# An antibody Fv against a YbgC/YbaW thioester hydrolase

The target is a bacterial acyl-CoA thioester hydrolase of the YbgC/YbaW family. Its site consists of loops and a short helical stretch.

Target sequence: MLEMQIQPRFQETDALGHINNTVPAVWFESARDPLFRIFSPDLDVHNWHLIIAGYTVQFKRELFYGQSVTIKTGVRRIGSSSFTIWQEAWQQGELAVTGETTLIHFDYRARQSIPLSETHREGLRAWLIES

Starting Fv: VH: EVQLVESGGGLIQPGGSLRLSCAASGLTISNYMMSWVRQAPGKGLEWVSVILQNGRTFYADSVKGRFTISRDNSKNTLYLQMNSLRAEDTAVYYCARMNKHLDSWGQGTLVTVSS VL: DIQMTQSPSSLSASVGDRVTITCQASQDIINDLNWYQQKPGKAPKLLIYDATSLQTGVPSRFSGSGSGTDFTFTISSLQPEDIATYYCQQDSRLPLTFGQGTRLEIK

The predicted pose of the binder on its target:
């Protein structure tokens, strides 16, 4: 899986003394960029062919300021026009948050899905998670 | 109305100890992060310490090991225990609520450390 | 630690003038930048949070802008009651750090 180290910001701490529950979704979004570069190497919004079909986040443990967080990102499934990204947030060796995001290869002008190319499939397959 | 009232300041010799209190009204201190910020006479603001809602504490390096932030939720009061005081600890000490930001401040209490 | 550098350290302006104070962070703090007003003998008062957001009850002549490392605080039309020292402060990382302050005087 891809790994990204995050230092939580102190300002991200909520009224309960934990990292706000919306923050991991933002970290997960940033951590998906290496997979998005398979489709758009420069992440150009004017030549963008991905749309999010849906996404879930599950909270296992609280996250805290003062300790680094490791974001792990991989591909769970590759469909004909879609793929699913799986993400984990770890702090102090404990799994704290999981996320799953479904992306669709999409033609915005035609407003329809388009098949993943073999180049796309090879790029995604490099990060495919077994089981 | 939120009100924070500091007390316990005074003149103390180097090496001495002092406990500051901050009595809160119009807010429940256990619902917020609470901070101490100090200001030496004629100088700028320096953050000293914070206590989080879950009880975790953090300190500026200049006071770490000498100062202890704590609270008594039954008295709705924040404390700063200051040990091994030095001349450079001379300042007005402000108690402040952090509702994400330092949005409510007391009027401060003066601590003077001088032989 | 994140150092906050304010400019200028003092300034003099007339009632009705536009006043601008700048603040530079030693590293990227995104928008984790607050502005405080401190009048002589008084506690600081929060004016602006998250670089641009006006605290409740603060007059609209006060504003903030910027992101990353460079931030600006503006008083659109200076009033006599605005005599104070102004501080920027970051809350991106502990220790929380303040700029050295800008003392504002009215001519």
């Amino acid at each position: 899986m891809l790994e990204m180290q995050i230092q939580p910001r102190f300002q991200e701490t909520d009224a309960l003394g934990h990292i706000n529950n919306t923050v991991p979704a933002v970290w997960f979004e940033s951590a998906r960029d290496p997979l998005f570069r398979i489709f758009s190497p420069d992440l150009d919004v004017h030549n963008w062919h991905l749309i999010i079909a849906g996404y879930t986040v599950q909270f296992k443990r609280e996250l805290f300021y003062g300790q680094s967080v490791t974001i792990k990102t991989g591909v769970r499934r590759i469909g004909s026009s879609s793929f699913t990204i799986w993400q984990e947030a770890w702090q102090q060796g404990e799994l704290a948050v999981t996320g799953e995001t479904t992306l669709i290869h999409f033609d915005y002008r035609a407003r329809q899905s388009i098949p993943l190319s073999e180049t796309h499939r090879e790029g995604l397959r490099a990060w495919l998670i077994e089981s | 109305e939120v009100q924070l009232v500091e007390s316990g300041g005074g003149l103390i010799q180097p090496g001495g100890s002092l406990r500051l209190s901050c009595a809160a009204s119009g807010l429940t201190i256990s619902n917020y992060m609470m901070s101490w910020v100090r200001q030496a006479p004629g100088k700028g603001l320096e953050w000293v310490s914070v206590i989080l809602q879950n009880g975790r504490t953090f300190y500026a390096d200049s006071v770490k090991g000498r100062f202890t932030i704590s609270r008594d939720n039954s008295k709705n009061t924040l404390y700063l225990q200051m040990n091994s005081l030095r001349a450079e600890d001379t300042a007005v000490y402000y108690c402040a609520r952090m509702n994400k930001h330092l949005d409510s401040w007391g009027q401060g209490t003066l601590v003077t450390v001088s032989s | 630690d994140i150092q906050m550098t304010q400019s200028p350290s003092s300034l003099s302006a007339s009632v009705g003038d536009r006043v601008t104070i700048t603040c530079q962070a030693s590293q990227d703090i995104i928008n984790d930048l607050n502005w405080y007003q401190q009048k002589p003998g008084k506690a600081p008062k929060l004016l602006i949070y998250d670089a641009t957001s006006l605290q409740t009850g603060v007059p609209s002549r006060f504003s903030g802008s910027g992101s990353g490392t460079d931030f600006t605080f503006t008083i659109s039309s200076l009033q006599p009651e605005d005599i104070a020292t102004y501080y920027c402060q970051q809350d991106s990382r502990l220790p929380l750090t303040f700029g050295q302050g800008t003392r504002l005087e009215i001519k």

Binder residues carry HC (heavy chain) or LC (light chain), and unprefixed residues belong to the target. Numbering is sequential along each chain. The site spans Q7 to H18, where F10 and Q11 are helical, and F64 to G66. All structures and effects on binding are computational predictions, not measurements. Each candidate is built on the baseline, the best design so far.

## The light chain around R9, F10 and Q11

Candidate 1 combines HC F58I, LC S92D and LC L96H, and its affinity probably sinks far below that of the starting design. Originally, HC F58 lies against Y65, while LC S92 and LC L96 meet F10 through a backbone hydrogen bond and packing, respectively. The variant cannot be placed reliably, so its contacts offer no explanation.

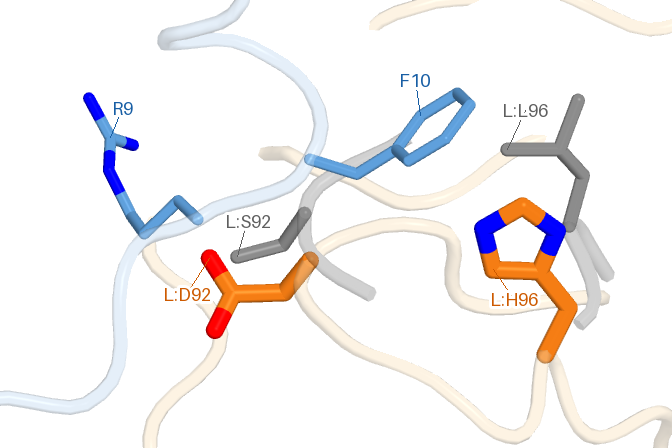
LC S92D and LC L96H beside R9 and F10, with old side chains gray, new ones orange and target residues blue. The close-ups each come from a single predicted structure, whose polar contacts are dashed; the text follows the consensus of the predictions, so the two can differ.

Candidate 2, LC D91Q, is predicted to win on affinity against the baseline. Glutamine keeps the backbone-to-backbone hydrogen bond with Q11 and adds a side-chain bond to it. The longer, neutral amide can both donate and accept hydrogen bonds, which plausibly suits Q11. The swap is carried forward.

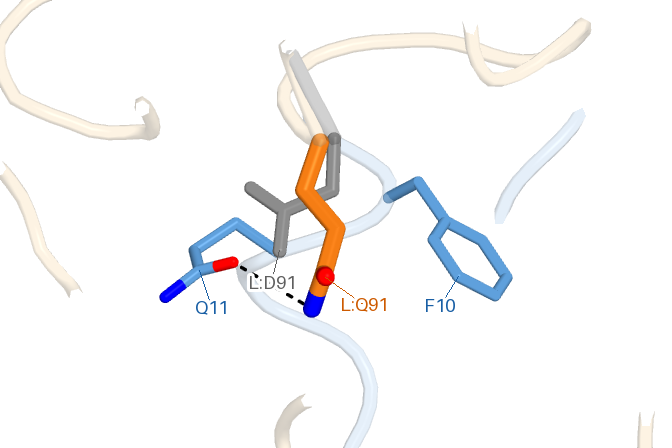
LC D91Q beside F10 and Q11.

Candidate 3, with HC L52G, LC I30L and LC D32W, should bind less avidly than the baseline. Glycine gives up packing against F10 and G17, while LC L30 still meets R9. Tryptophan covers R9, Q11 and E12 but cannot form the aspartate's salt bridge with R9. New hydrogen bonds to Q7 and R9 elsewhere apparently do not compensate.

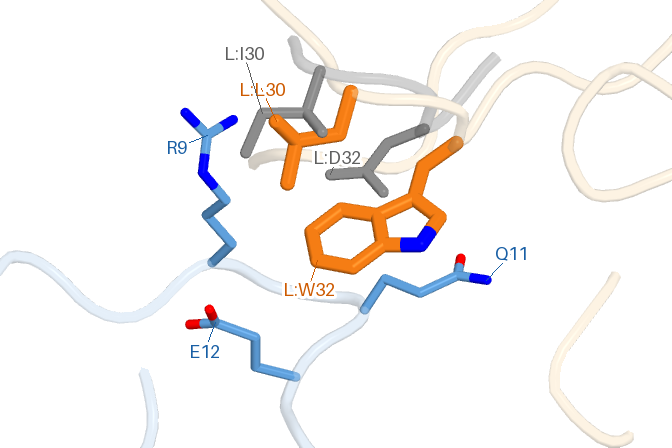
LC D32W and LC I30L near R9, Q11 and E12.

Candidate 4, LC L96H alone, is a worse binder than the baseline in the model. Histidine still rests against F10, but its polar ring is probably a poorer partner for phenylalanine than leucine is. HC Q53 and HC N54 also lose their packing against L16 and G17, respectively.

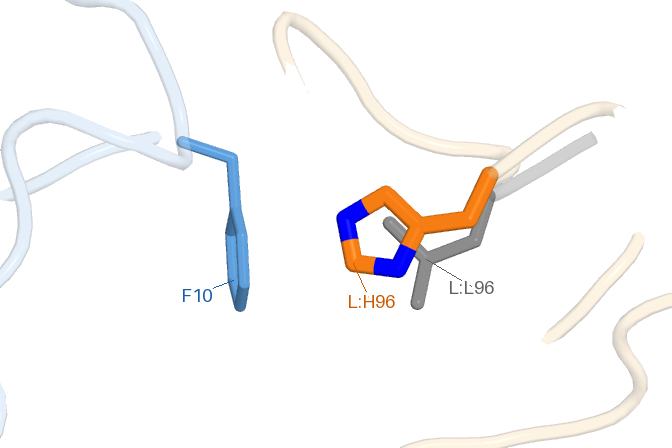
LC L96H beside F10.

Candidate 5 carries LC D32S, LC R93P and LC L94F, and its affinity probably falls far below the baseline's. The swaps remove the charge paired with R9, constrain the CDR-L3 backbone and enlarge a side chain that meets F10 and Y65. No dependable binding geometry emerges, and any of them could be responsible.

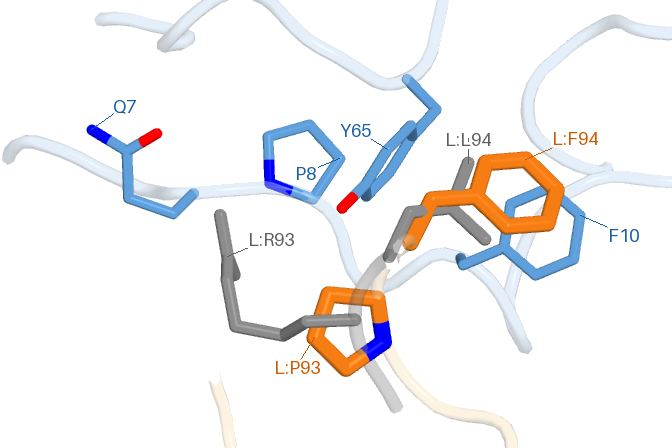
LC L94F and LC R93P, overlaid on the baseline pose near Q7, P8, F10 and Y65.

Candidate 6, LC L94Y, loses heavily to the baseline on predicted affinity. Leucine fits against F10 and Y65 and hydrogen-bonds to Y65 through its backbone. The variant's placement is uncertain, so crowding by the larger ring is only a plausible cause.

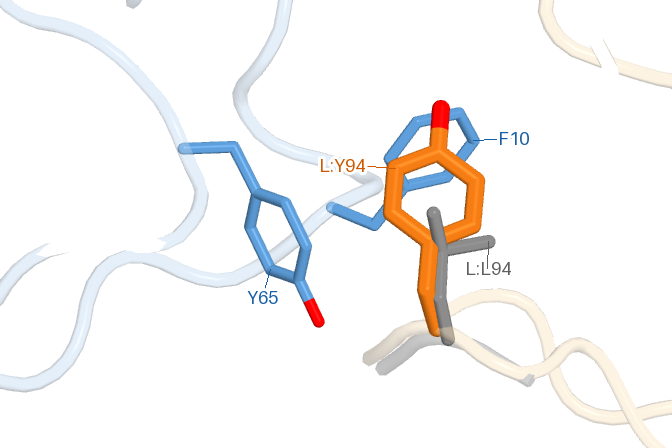
LC L94Y, overlaid on the baseline pose near F10 and Y65.

Candidate 7, LC D32S, should bind less tightly than the baseline. Serine keeps contact with Q11 but loses the R9 salt bridge. Although LC S92 gains a hydrogen bond to R9, and LC R93 bonds to the Q7 and P8 backbone, the charge pair appears to be worth more.

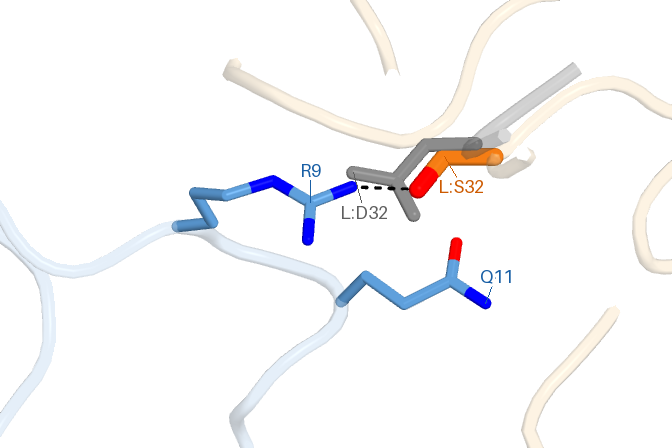
LC D32S beside R9 and Q11.

Candidate 8, with HC F58Y, LC D32Y and LC S92E, is expected to be a worse binder than the baseline. The R9 salt bridge moves to LC E92, while LC Y32 lies against R9 and Q11. HC Y58 takes over bonding to the Y65 backbone from HC R56. These exchanges may not cover the loss of the LC Q91 side-chain bond to Q11 and of HC L52 packing against F10.

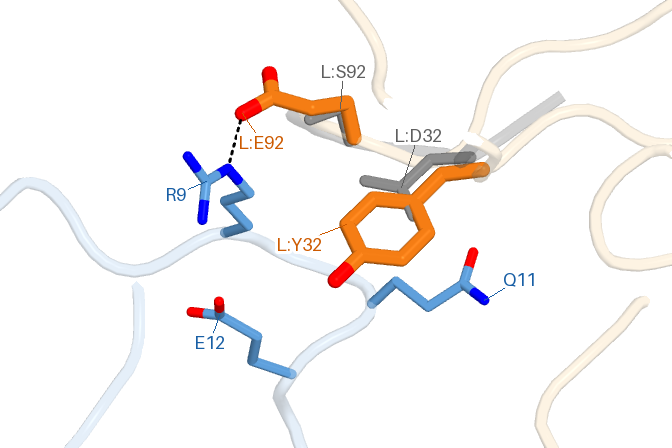
LC S92E and LC D32Y near R9, Q11 and E12.

Candidate 9 is LC I30L, and its affinity probably stays level with the baseline's. Both isomers lie against R9, and isoleucine is retained. The tie suggests that the other swaps caused the decline in candidate 3.

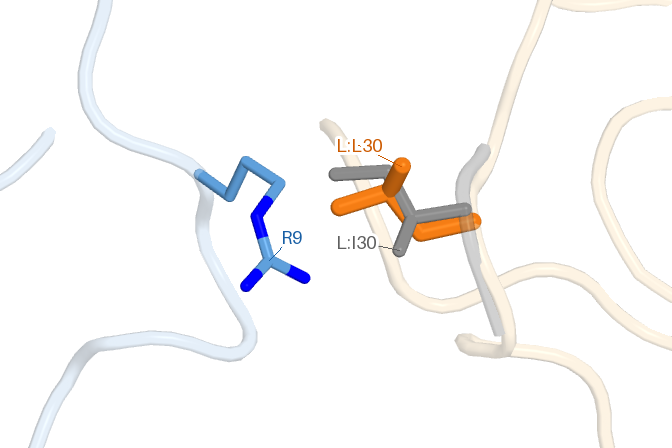
LC I30L beside R9.

## Both chains around F10 and the T13 to G17 loop

Candidate 10 combines HC L52M, LC L94K and LC L96I, and loses to the baseline by a wide margin on computed affinity. Each original leucine touches F10, and no trustworthy pose is found for the variant. Reshaping this hydrophobic cluster while adding a charge may be too disruptive.

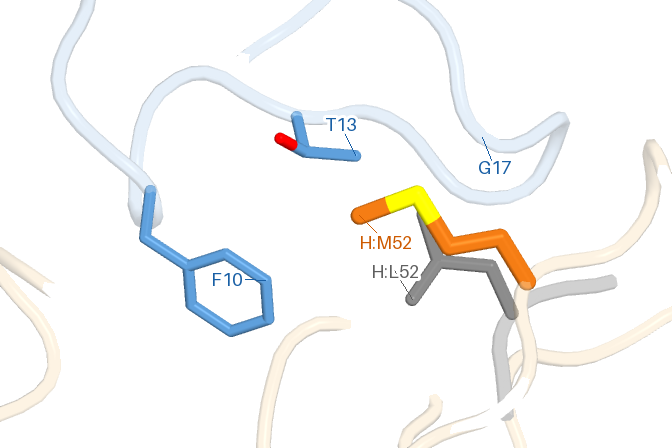
HC L52M near F10, T13 and G17.

Candidate 11, with HC M33F, HC K100R and LC R93Y, should bind more avidly than the baseline. Phenylalanine keeps methionine's contacts with F10 and T13 and extends to G17. HC R100 grazes Q11 and T13, where lysine had no stable contact, and LC Y93 settles against R9, where arginine only skimmed the site. The added aromatic surface may outweigh packing lost at HC Q53, HC N54 and LC L96, although no swap is isolated. All three are carried forward.

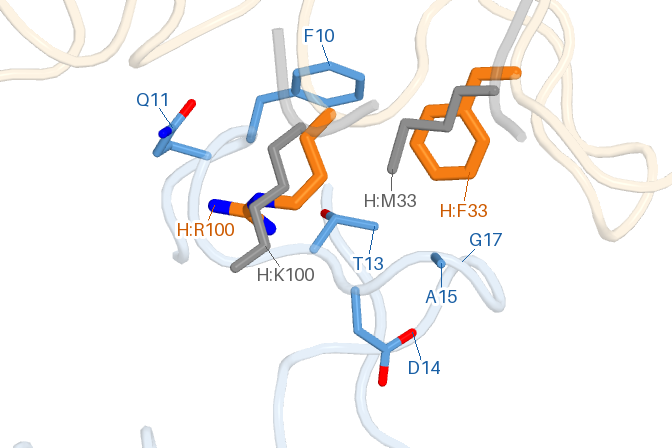
HC M33F and HC K100R near F10, Q11, T13, D14, A15 and G17.

Candidate 12, with HC F33Y, HC Q53L and HC R56K, is modelled as a worse binder than the baseline. Tyrosine adds hydrogen bonds to T13 and the D14 backbone, and leucine sits more firmly against A15 and L16. However, lysine loses arginine's bond to the Y65 backbone and most of its F64 contact, and HC N54 loses its bond to G17. These losses may dominate.

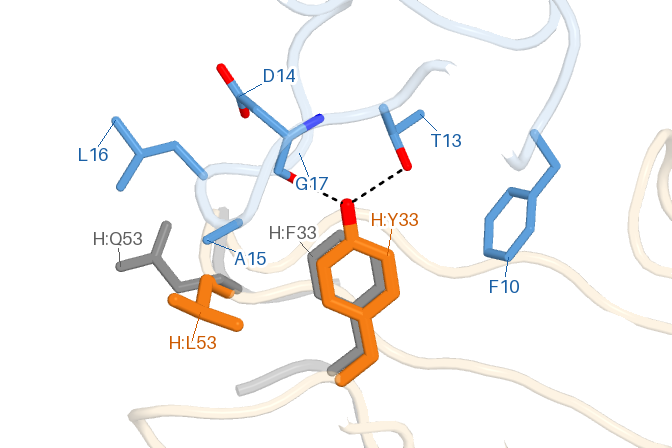
HC F33Y and HC Q53L near F10 and the loop from T13 to G17.

## The F64 to G66 loop and neighboring contacts

Candidate 13 carries HC F58Y, HC R100A and LC Y93G, and its affinity probably drops far below the baseline's. Glycine forfeits packing against R9 and may loosen CDR-L3, while alanine loses the light contact with Q11 and T13. As in candidate 8, HC Y58 bonds to the Y65 backbone while HC R56 ceases to, suggesting little net benefit from the hydroxyl.

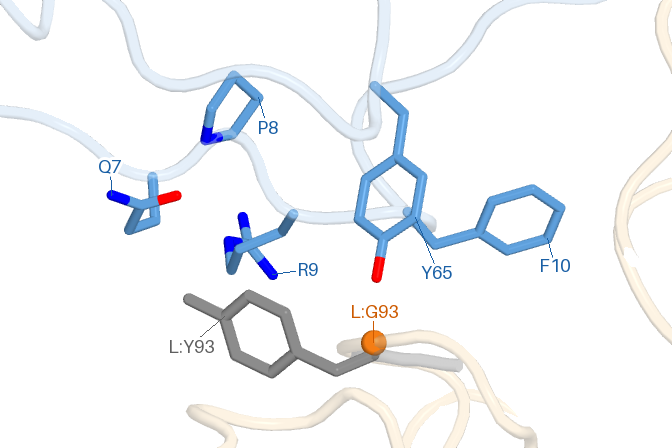
LC Y93G near Q7, P8, R9, F10 and Y65.

Candidate 14, with HC R56Y, HC H101T and LC L94I, is predicted to lose on affinity against the baseline. Tyrosine stays against F64 but drops the Y65 backbone bond, and threonine loses a marginal contact with Q11. Isoleucine reproduces leucine's contacts, which points tentatively to the HC swaps.

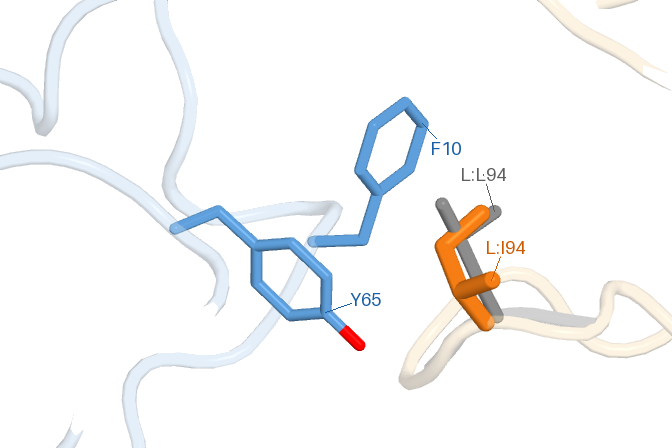
LC L94I beside F10 and Y65.

Candidate 15, with HC Q53S, HC R56Q and LC L94T, should bind more tightly than the baseline. Where HC Q53 only brushed the loop, the smaller serine hydrogen-bonds to the backbone of A15, L16 and G17. HC Q56 preserves arginine's contacts with F64 and Y65, so a positive charge seems unnecessary there. Threonine keeps leucine's contacts and adds a hydrogen bond to Y65. Packing also appears elsewhere against F10, G17 and G66. The swaps share the credit and are all carried forward.

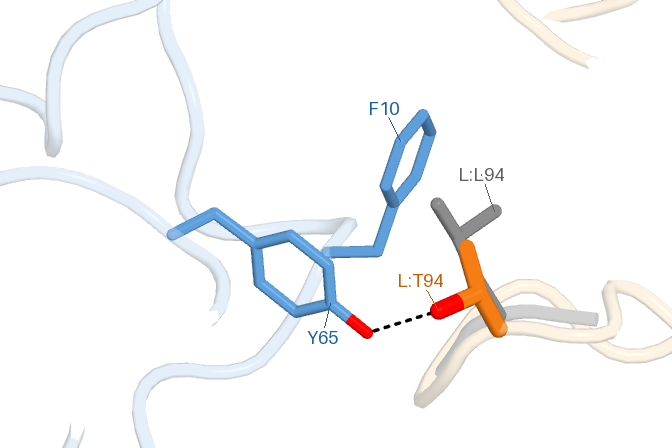
LC L94T beside F10 and Y65.

Candidate 16, with HC N54M, LC D32Y and LC Y93G, is expected to be a weaker binder than the baseline. Methionine trades the G17 backbone bond for packing against L16. Tyrosine spreads over R9, Q11 and E12 without a salt bridge, and glycine gives up Q7 and R9. New hydrogen bonds to R9 from LC D28 and LC S92 seem insufficient to compensate.

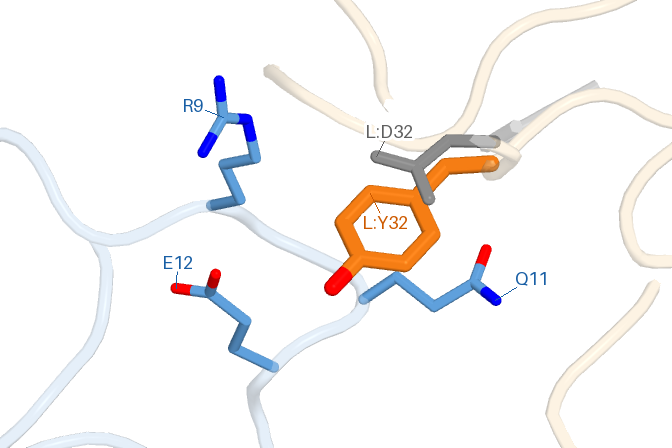
LC D32Y near R9, Q11 and E12.

## The whole interface

Candidate 15 is the best design overall and is predicted to bind far better than the start, with a confidently modelled interface. It carries HC M33F, HC Q53S, HC R56Q, HC K100R, LC D91Q, LC R93Y and LC L94T.

Final Fv: VH: EVQLVESGGGLIQPGGSLRLSCAASGLTISNYFMSWVRQAPGKGLEWVSVILSNGQTFYADSVKGRFTISRDNSKNTLYLQMNSLRAEDTAVYYCARMNRHLDSWGQGTLVTVSS VL: DIQMTQSPSSLSASVGDRVTITCQASQDIINDLNWYQQKPGKAPKLLIYDATSLQTGVPSRFSGSGSGTDFTFTISSLQPEDIATYYCQQQSYTPLTFGQGTRLEIK

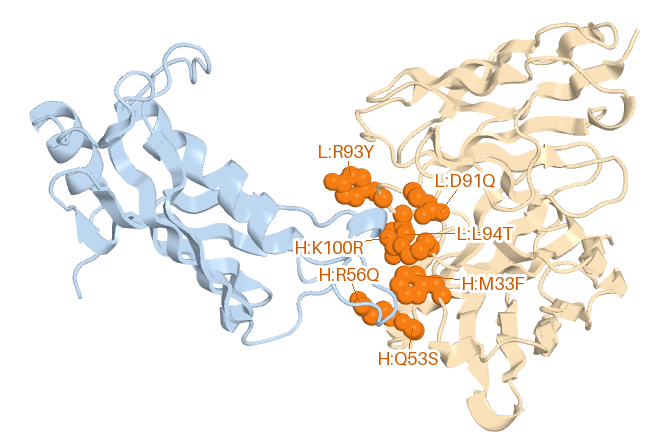
The final complex, with the target pale blue, the binder pale orange and side chains that differ from the start as orange spheres.

The predictions favor a hydrophobic surround for F10, supplied by HC F33, HC V50, HC L52, HC M98 and LC L96, bordered by well-matched polar groups. Single swaps give the clearest support: an acid at LC 32 for R9, an amide at LC 91 for Q11, and leucine over histidine at LC 96. LC 30 accepts either isoleucine or leucine.

Combined swaps suggest, less directly, small polar residues at HC 53 and HC 54 for the A15 to G17 backbone, and a donor at HC 56 that reaches the Y65 backbone. They also favor phenylalanine at HC 58 against Y65, an aromatic ring at LC 93 against R9, and a compact residue such as threonine at LC 94.

The predictions disfavor a bulky ring at LC 94, loss of the charge at LC 32, and glycine in place of packing side chains at HC 52 or LC 93. Extra contacts tend not to help when they come at the expense of existing ones.